# A nanobody interface on a DUF1488 domain-containing protein

The binder covered a patch of strands and adjoining loops on a DUF1488 domain-containing protein from Gammaproteobacteria. This surface mixed aromatic and aliphatic side chains with lysines and exposed backbone. The binder was a 122-residue nanobody, and both chains are numbered sequentially, without an antibody numbering scheme.

Target sequence: MNNEYRGMSVSAIKELVKNTDKNIVAIAKPYCGSFLQGQGYILNIVDGDQVFIVASYRSNMKLYKRADALLNDAHDMGLTSVRFDFEPNEN

Starting nanobody: QVQLVESGGGLVQAGGSLRLSCAASGSDFFLLAMGWYRQAPGKQRELVAVIDVNGDTKYADSVEGRSTISSDNAKNTVYLQLSSLKPEDTAVYYCNADVYDLARRGKFYEYWGQGTQVTVSS

All structures and binding effects described here were computed, and none was measured. Each trial mutated the running best, beginning with the starting nanobody, and was compared with it.

## The strand face around target Ile53

Trial 1 combined D52E in CDR2 with Y100A in CDR3, and predicted affinity fell sharply. Binder Asp52 had packed against target Leu63 and formed a salt bridge with Lys65. Binder Tyr100 had hydrogen-bonded to target Lys29 and Asn44 and lain against Ile42, Ile53 and Met61. The variant could not be placed reliably, and the trial did not separate the two mutations.

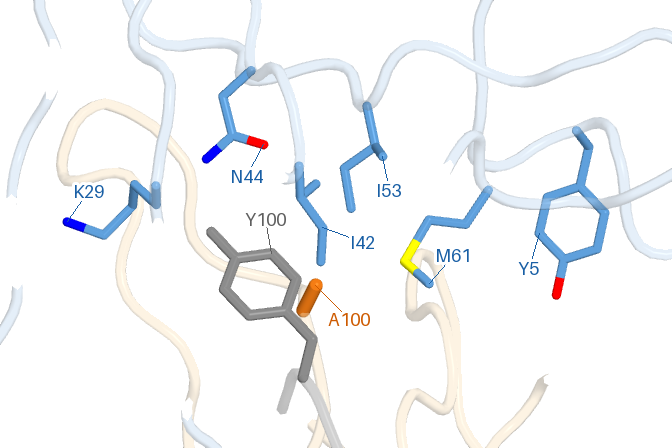
Y100A beside target Lys29, Ile42, Asn44, Ile53 and Met61, with the old side chain in gray, the new one in orange and target residues in blue. Each close-up shows one of several predicted models, with close polar atoms joined by dashes; the text follows the consensus of the predictions, so the two can differ.

In trial 2, Y100L alone was predicted to be harmless, leaving binding about the same. Leucine gave up the tyrosine's hydrogen bonds but still touched target Ile42, Ile53 and Met61, suggesting that nonpolar packing was the main job of this position. The starting design remained the running best.

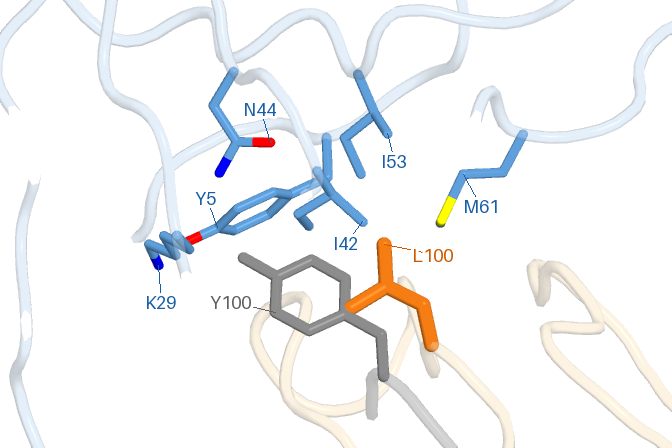
Y100L near target Ile42, Ile53 and Met61.

Trial 3 paired F30W in CDR1 with L102I in CDR3 and was predicted to boost binding. Binder Trp30 kept the phenylalanine's contacts with target Ile53, Asn60 and Met61 and also reached Gly7, where the absence of a side chain may leave room for a larger ring. Binder Ile102 stayed on target Tyr5 but left Ile53, while binder Val53 gained target Asn60. Neither mutation could be credited alone, and both entered the running best.

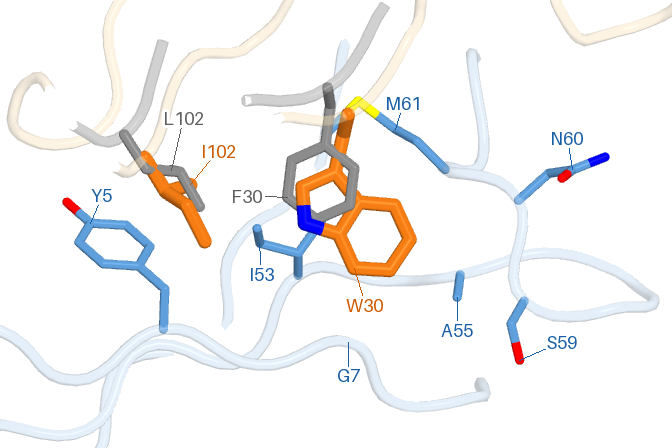
F30W and L102I among target Tyr5, Gly7, Ile53, Asn60 and Met61.

## Target Tyr31 and its neighbors

F108V, in trial 4, was predicted to be very harmful. Binder Phe108 in CDR3 had spanned target Lys29, Pro30, Tyr31 and Ile42, whereas valine reached only Tyr31. A short, branched side chain probably could not cover the same area as the flat ring.

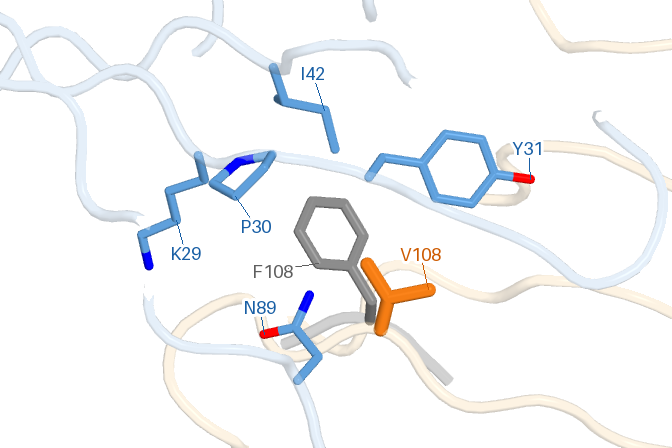
F108V beside target Lys29, Pro30, Tyr31 and Ile42.

Trial 5 introduced L32F in CDR1, and predicted affinity dropped steeply. Binder Leu32 had nestled against target Tyr31 and Met61. The variant had no dependable binding orientation, so it is only an inference that the ring suited this space less well than leucine.

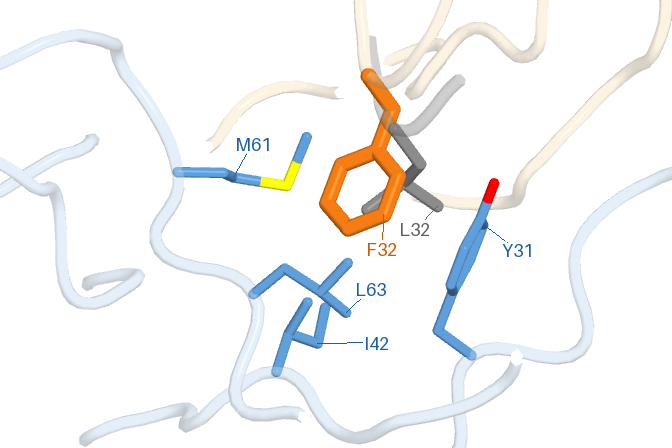
L32F near target Tyr31, Ile42, Met61 and Leu63.

In trial 6, D98F was predicted to diminish binding greatly. Binder Asp98 in CDR3 had hydrogen-bonded to target Tyr31 and to the backbone of Ser34 and Phe35. Phenylalanine touched target Tyr31 and Leu36 but could make none of those bonds, probably leaving polar groups without a partner.

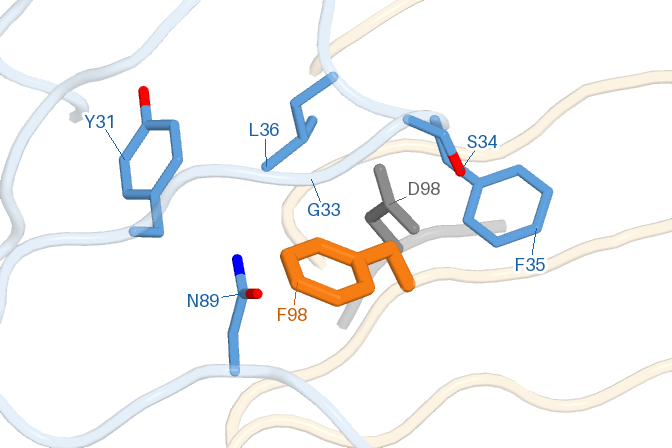
D98F beside target Tyr31, Ser34, Phe35 and Leu36.

## The target's Tyr5 strand and Lys65 loop

Trial 7, I102P, was predicted to be harmful. Proline still touched target Tyr5, but binder Trp30 lost target Gly7, and framework Tyr37 lost its hydrogen bond to target Ser34. Proline restricts the backbone, so it may have reshaped CDR3 and disturbed the fit elsewhere.

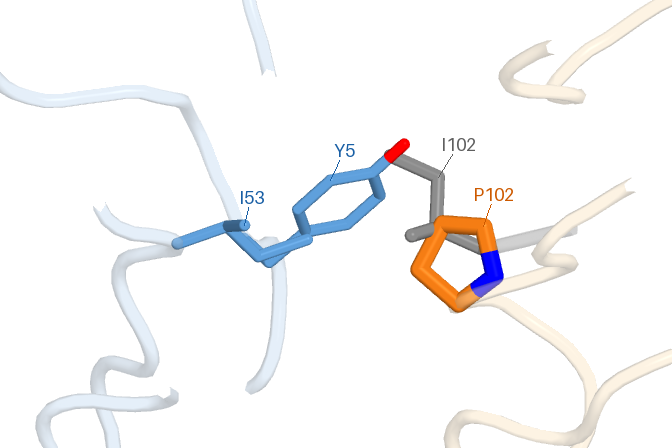
I102P near target Tyr5 and Ile53.

With W30F and the CDR2 mutation N54D together in trial 8, predicted affinity fell a long way. The restored binder Phe30 touched target Arg6 instead of Gly7. Binder position 54 exchanged a hydrogen bond to the backbone of target Leu63 for a salt bridge with Lys65, and binder Tyr100 lost its bond to target Lys29. The new salt bridge did not rescue the pair, and each mutation's share was unclear.

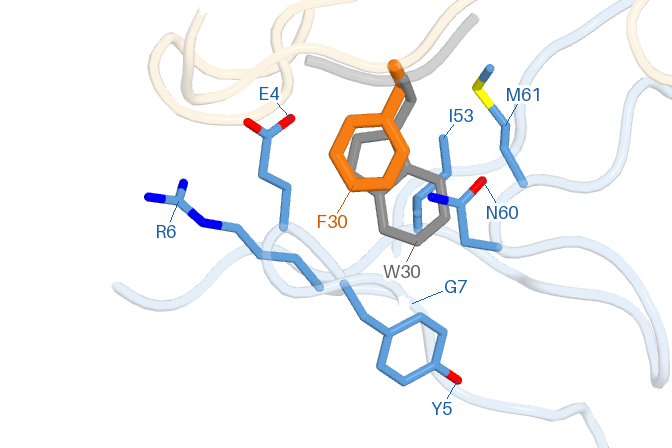
W30F near target Arg6, Gly7, Ile53, Asn60 and Met61.

Trial 9 tested D52E alone, which was predicted to be severely harmful. Binder Asp52 had met target Leu63 and Lys65, but no trustworthy complex emerged with glutamate. Because the charge was unchanged, the extra length was the likely problem. This mutation could have accounted for the loss in trial 1 by itself.

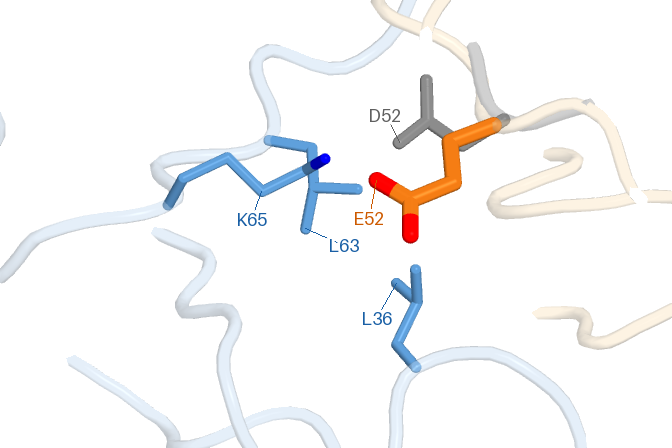
D52E near target Leu36, Leu63 and Lys65, with the variant laid onto the earlier design's pose.

## Across the face from target Tyr31 to Leu63

Trial 10 joined G35V in CDR1 with F108M and was predicted to diminish binding heavily. Binder Val35 packed against target Phe35, which glycine had only grazed, but binder Met108 retained just target Tyr31, and the nanobody shifted on the surface. The shrunken patch at position 108 resembled trial 4, although the added valine may also have contributed.

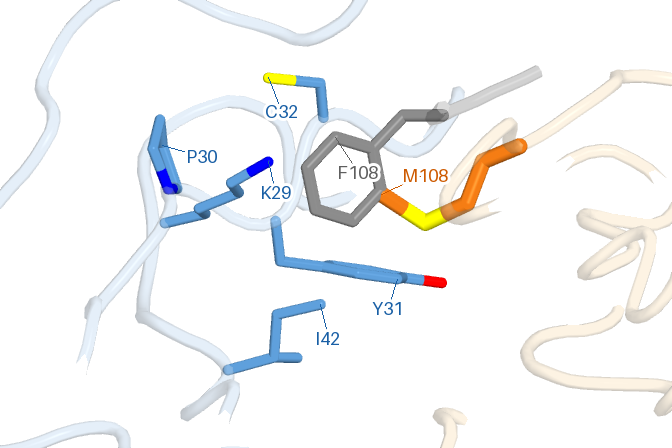
F108M beside target Lys29, Pro30, Tyr31 and Ile42.

D52N, in trial 11, caused a large fall in predicted affinity. Asparagine lost the salt bridge to target Lys65 and scarcely reached Leu63. Together with the glutamate result, this suggested that binder position 52 needed both a negative charge and a short side chain.

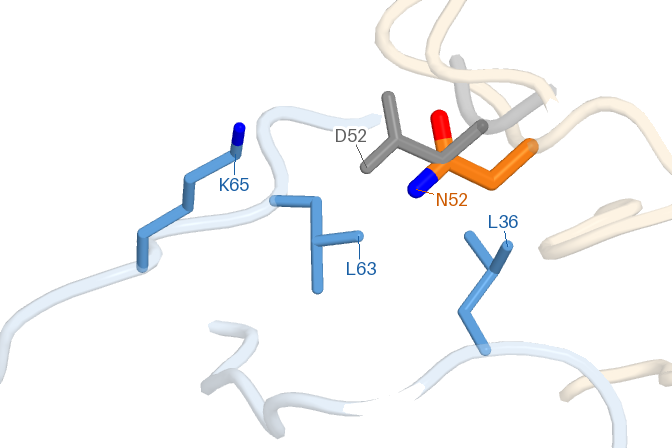
D52N near target Leu36, Leu63 and Lys65.

Trial 12 combined L32F with D98E and was predicted to be very harmful. Binder Phe32 added target Ile42 and Leu63 to the leucine's contacts. Binder Glu98 kept hydrogen bonds to target Tyr31 and the Ser34 backbone but lost the one to Phe35. Broader packing did not mean better predicted binding, and since L32F had already fared badly alone, the effect of D98E remained unknown.

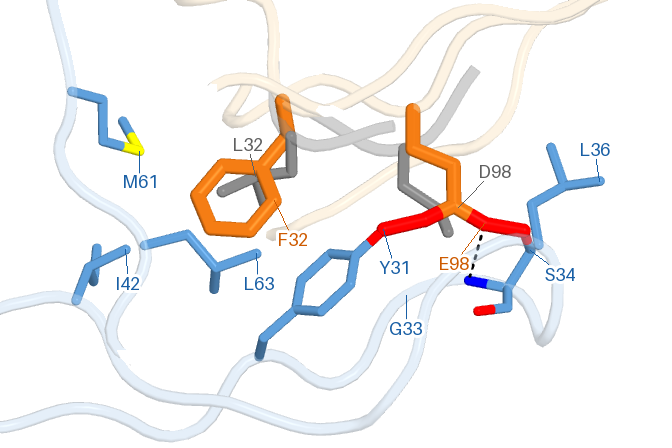
L32F and D98E among target Tyr31, Ser34, Ile42, Met61 and Leu63.

In trial 13, N54D alone was predicted to diminish binding sharply. Binder Asn54 had hydrogen-bonded to the backbone of target Leu63, and the variant's placement was uncertain. Aspartate lacks the amide's hydrogen-bond donor and would crowd more negative charge beside binder Asp52 and Asp56. Either could explain the result, and N54D may also have driven the loss in trial 8.

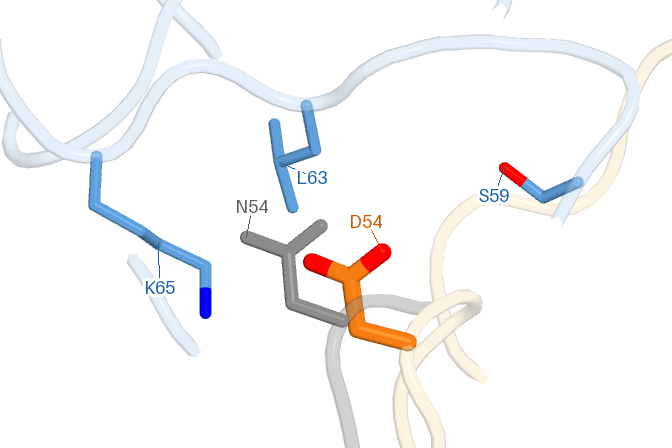
N54D near target Ser59, Leu63 and Lys65.

## CDR3 from target Asn44 to Glu90

Predicted affinity fell with R105L in trial 14. The backbone of binder Arg105 had hydrogen-bonded to target Tyr5. With leucine it bonded to target Lys29 instead, and the residue packed against Asn44 and Val51. Binder Trp30 lost target Gly7 and Ile53, so the new nonpolar contacts may have come at the cost of a rearranged interface.

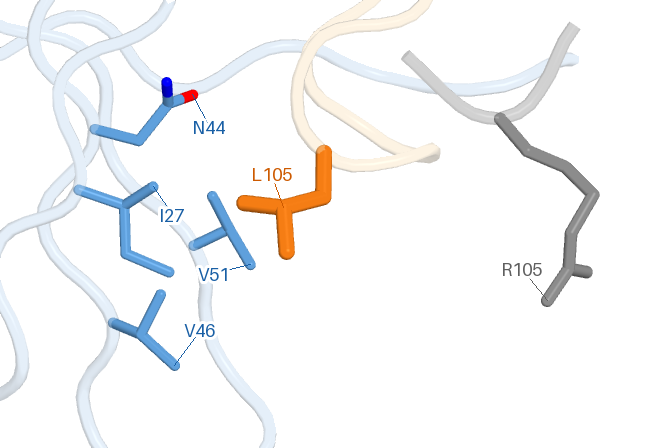
R105L near target Ile27, Asn44, Val46 and Val51, with the old binder laid onto the new pose.

Trial 15 made Y100S, which was predicted to be highly harmful. Serine only brushed target Ile42 and lost the tyrosine's other contacts. The nanobody moved, and binder Lys107 lost its salt bridge to target Glu90. Since leucine had been tolerated earlier, the missing hydrophobic bulk probably mattered more than the missing hydrogen bonds.

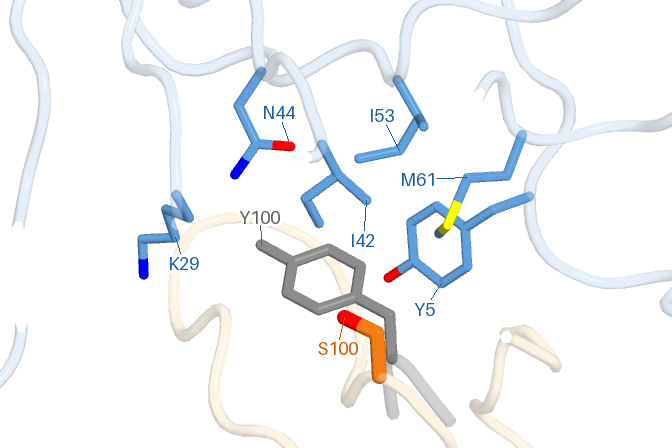
Y100S beside target Lys29, Ile42, Asn44, Ile53 and Met61.

Y109M, in trial 16, was predicted to be helpful. Binder Tyr109 had rested against target Glu90, while methionine made no persistent contact with the target. The contacts did not explain the gain. Met109 was carried into the running best.

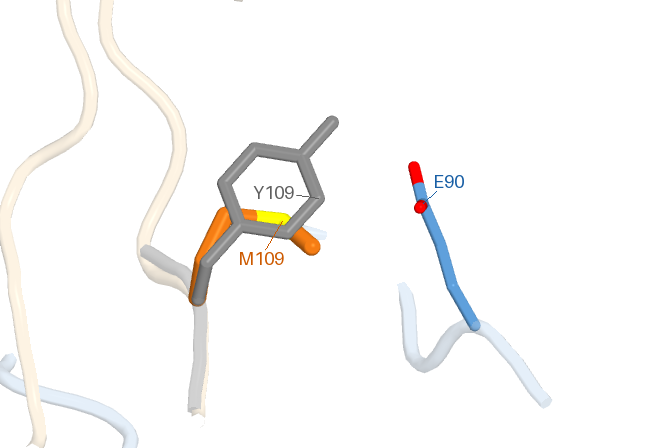
Y109M near target Glu90.

## The loop at target Phe35

Trial 17 made V50G in CDR2, and predicted affinity rose. Binder Val50 had packed against target Phe35, which glycine hardly touched. However, binder Lys58 now met Phe35 and hydrogen-bonded to the backbone of target Ser34, and framework Leu47 also reached Ser34. Binder Asp98 and Glu110 lost their contacts with that serine. Removing the valine may have let the target loop settle toward Leu47 and Lys58, and Gly50 was kept.

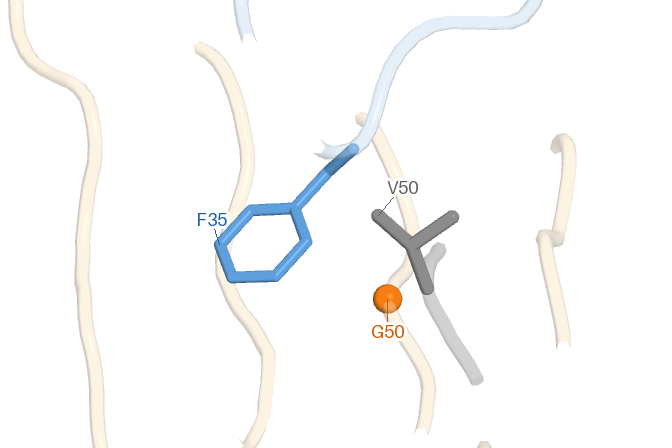
V50G beside target Phe35.

## The resulting complex

The best design overall carried F30W, V50G, L102I and Y109M. It was predicted to bind far better than the starting nanobody, and its interface was modelled with confidence.

Final nanobody: QVQLVESGGGLVQAGGSLRLSCAASGSDFWLLAMGWYRQAPGKQRELVAGIDVNGDTKYADSVEGRSTISSDNAKNTVYLQLSSLKPEDTAVYYCNADVYDIARRGKFMEYWGQGTQVTVSS

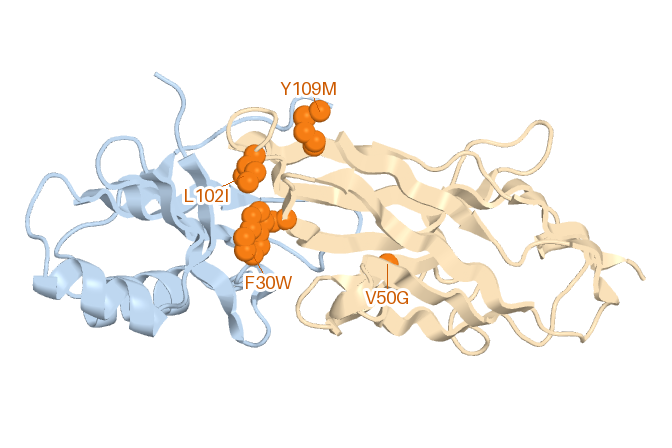
The whole final complex, with the target in pale blue, the binder in pale orange and side chains that differ from the start as orange spheres.

## What the predictions favored

On the strands, the predictions favored hydrophobic coverage of the right size. Binder position 100 needed a bulky side chain, tyrosine or leucine, over target Ile42, Ile53 and Met61. Around target Tyr31, phenylalanine suited binder position 108 and leucine suited position 32. Binder Trp30 and Ile102 were favored as a pair near target Gly7 and Tyr5.

On the loops, the preferred polar residues were binder Asp52 facing target Lys65, Asn54 at the target Leu63 backbone, and Asp98 beside target Tyr31. Target Phe35 was best accommodated with glycine at binder position 50 and packing from binder Tyr37, Leu47 and Lys58. Methionine was preferred to tyrosine at binder position 109, for no evident reason.

Changes to avoid in the binder were small side chains at 100 or 108, phenylalanine at 32 or 98, a longer or neutral residue at 52, aspartate at 54, proline at 102 and leucine at 105. An added contact was not in itself a sign of better predicted binding.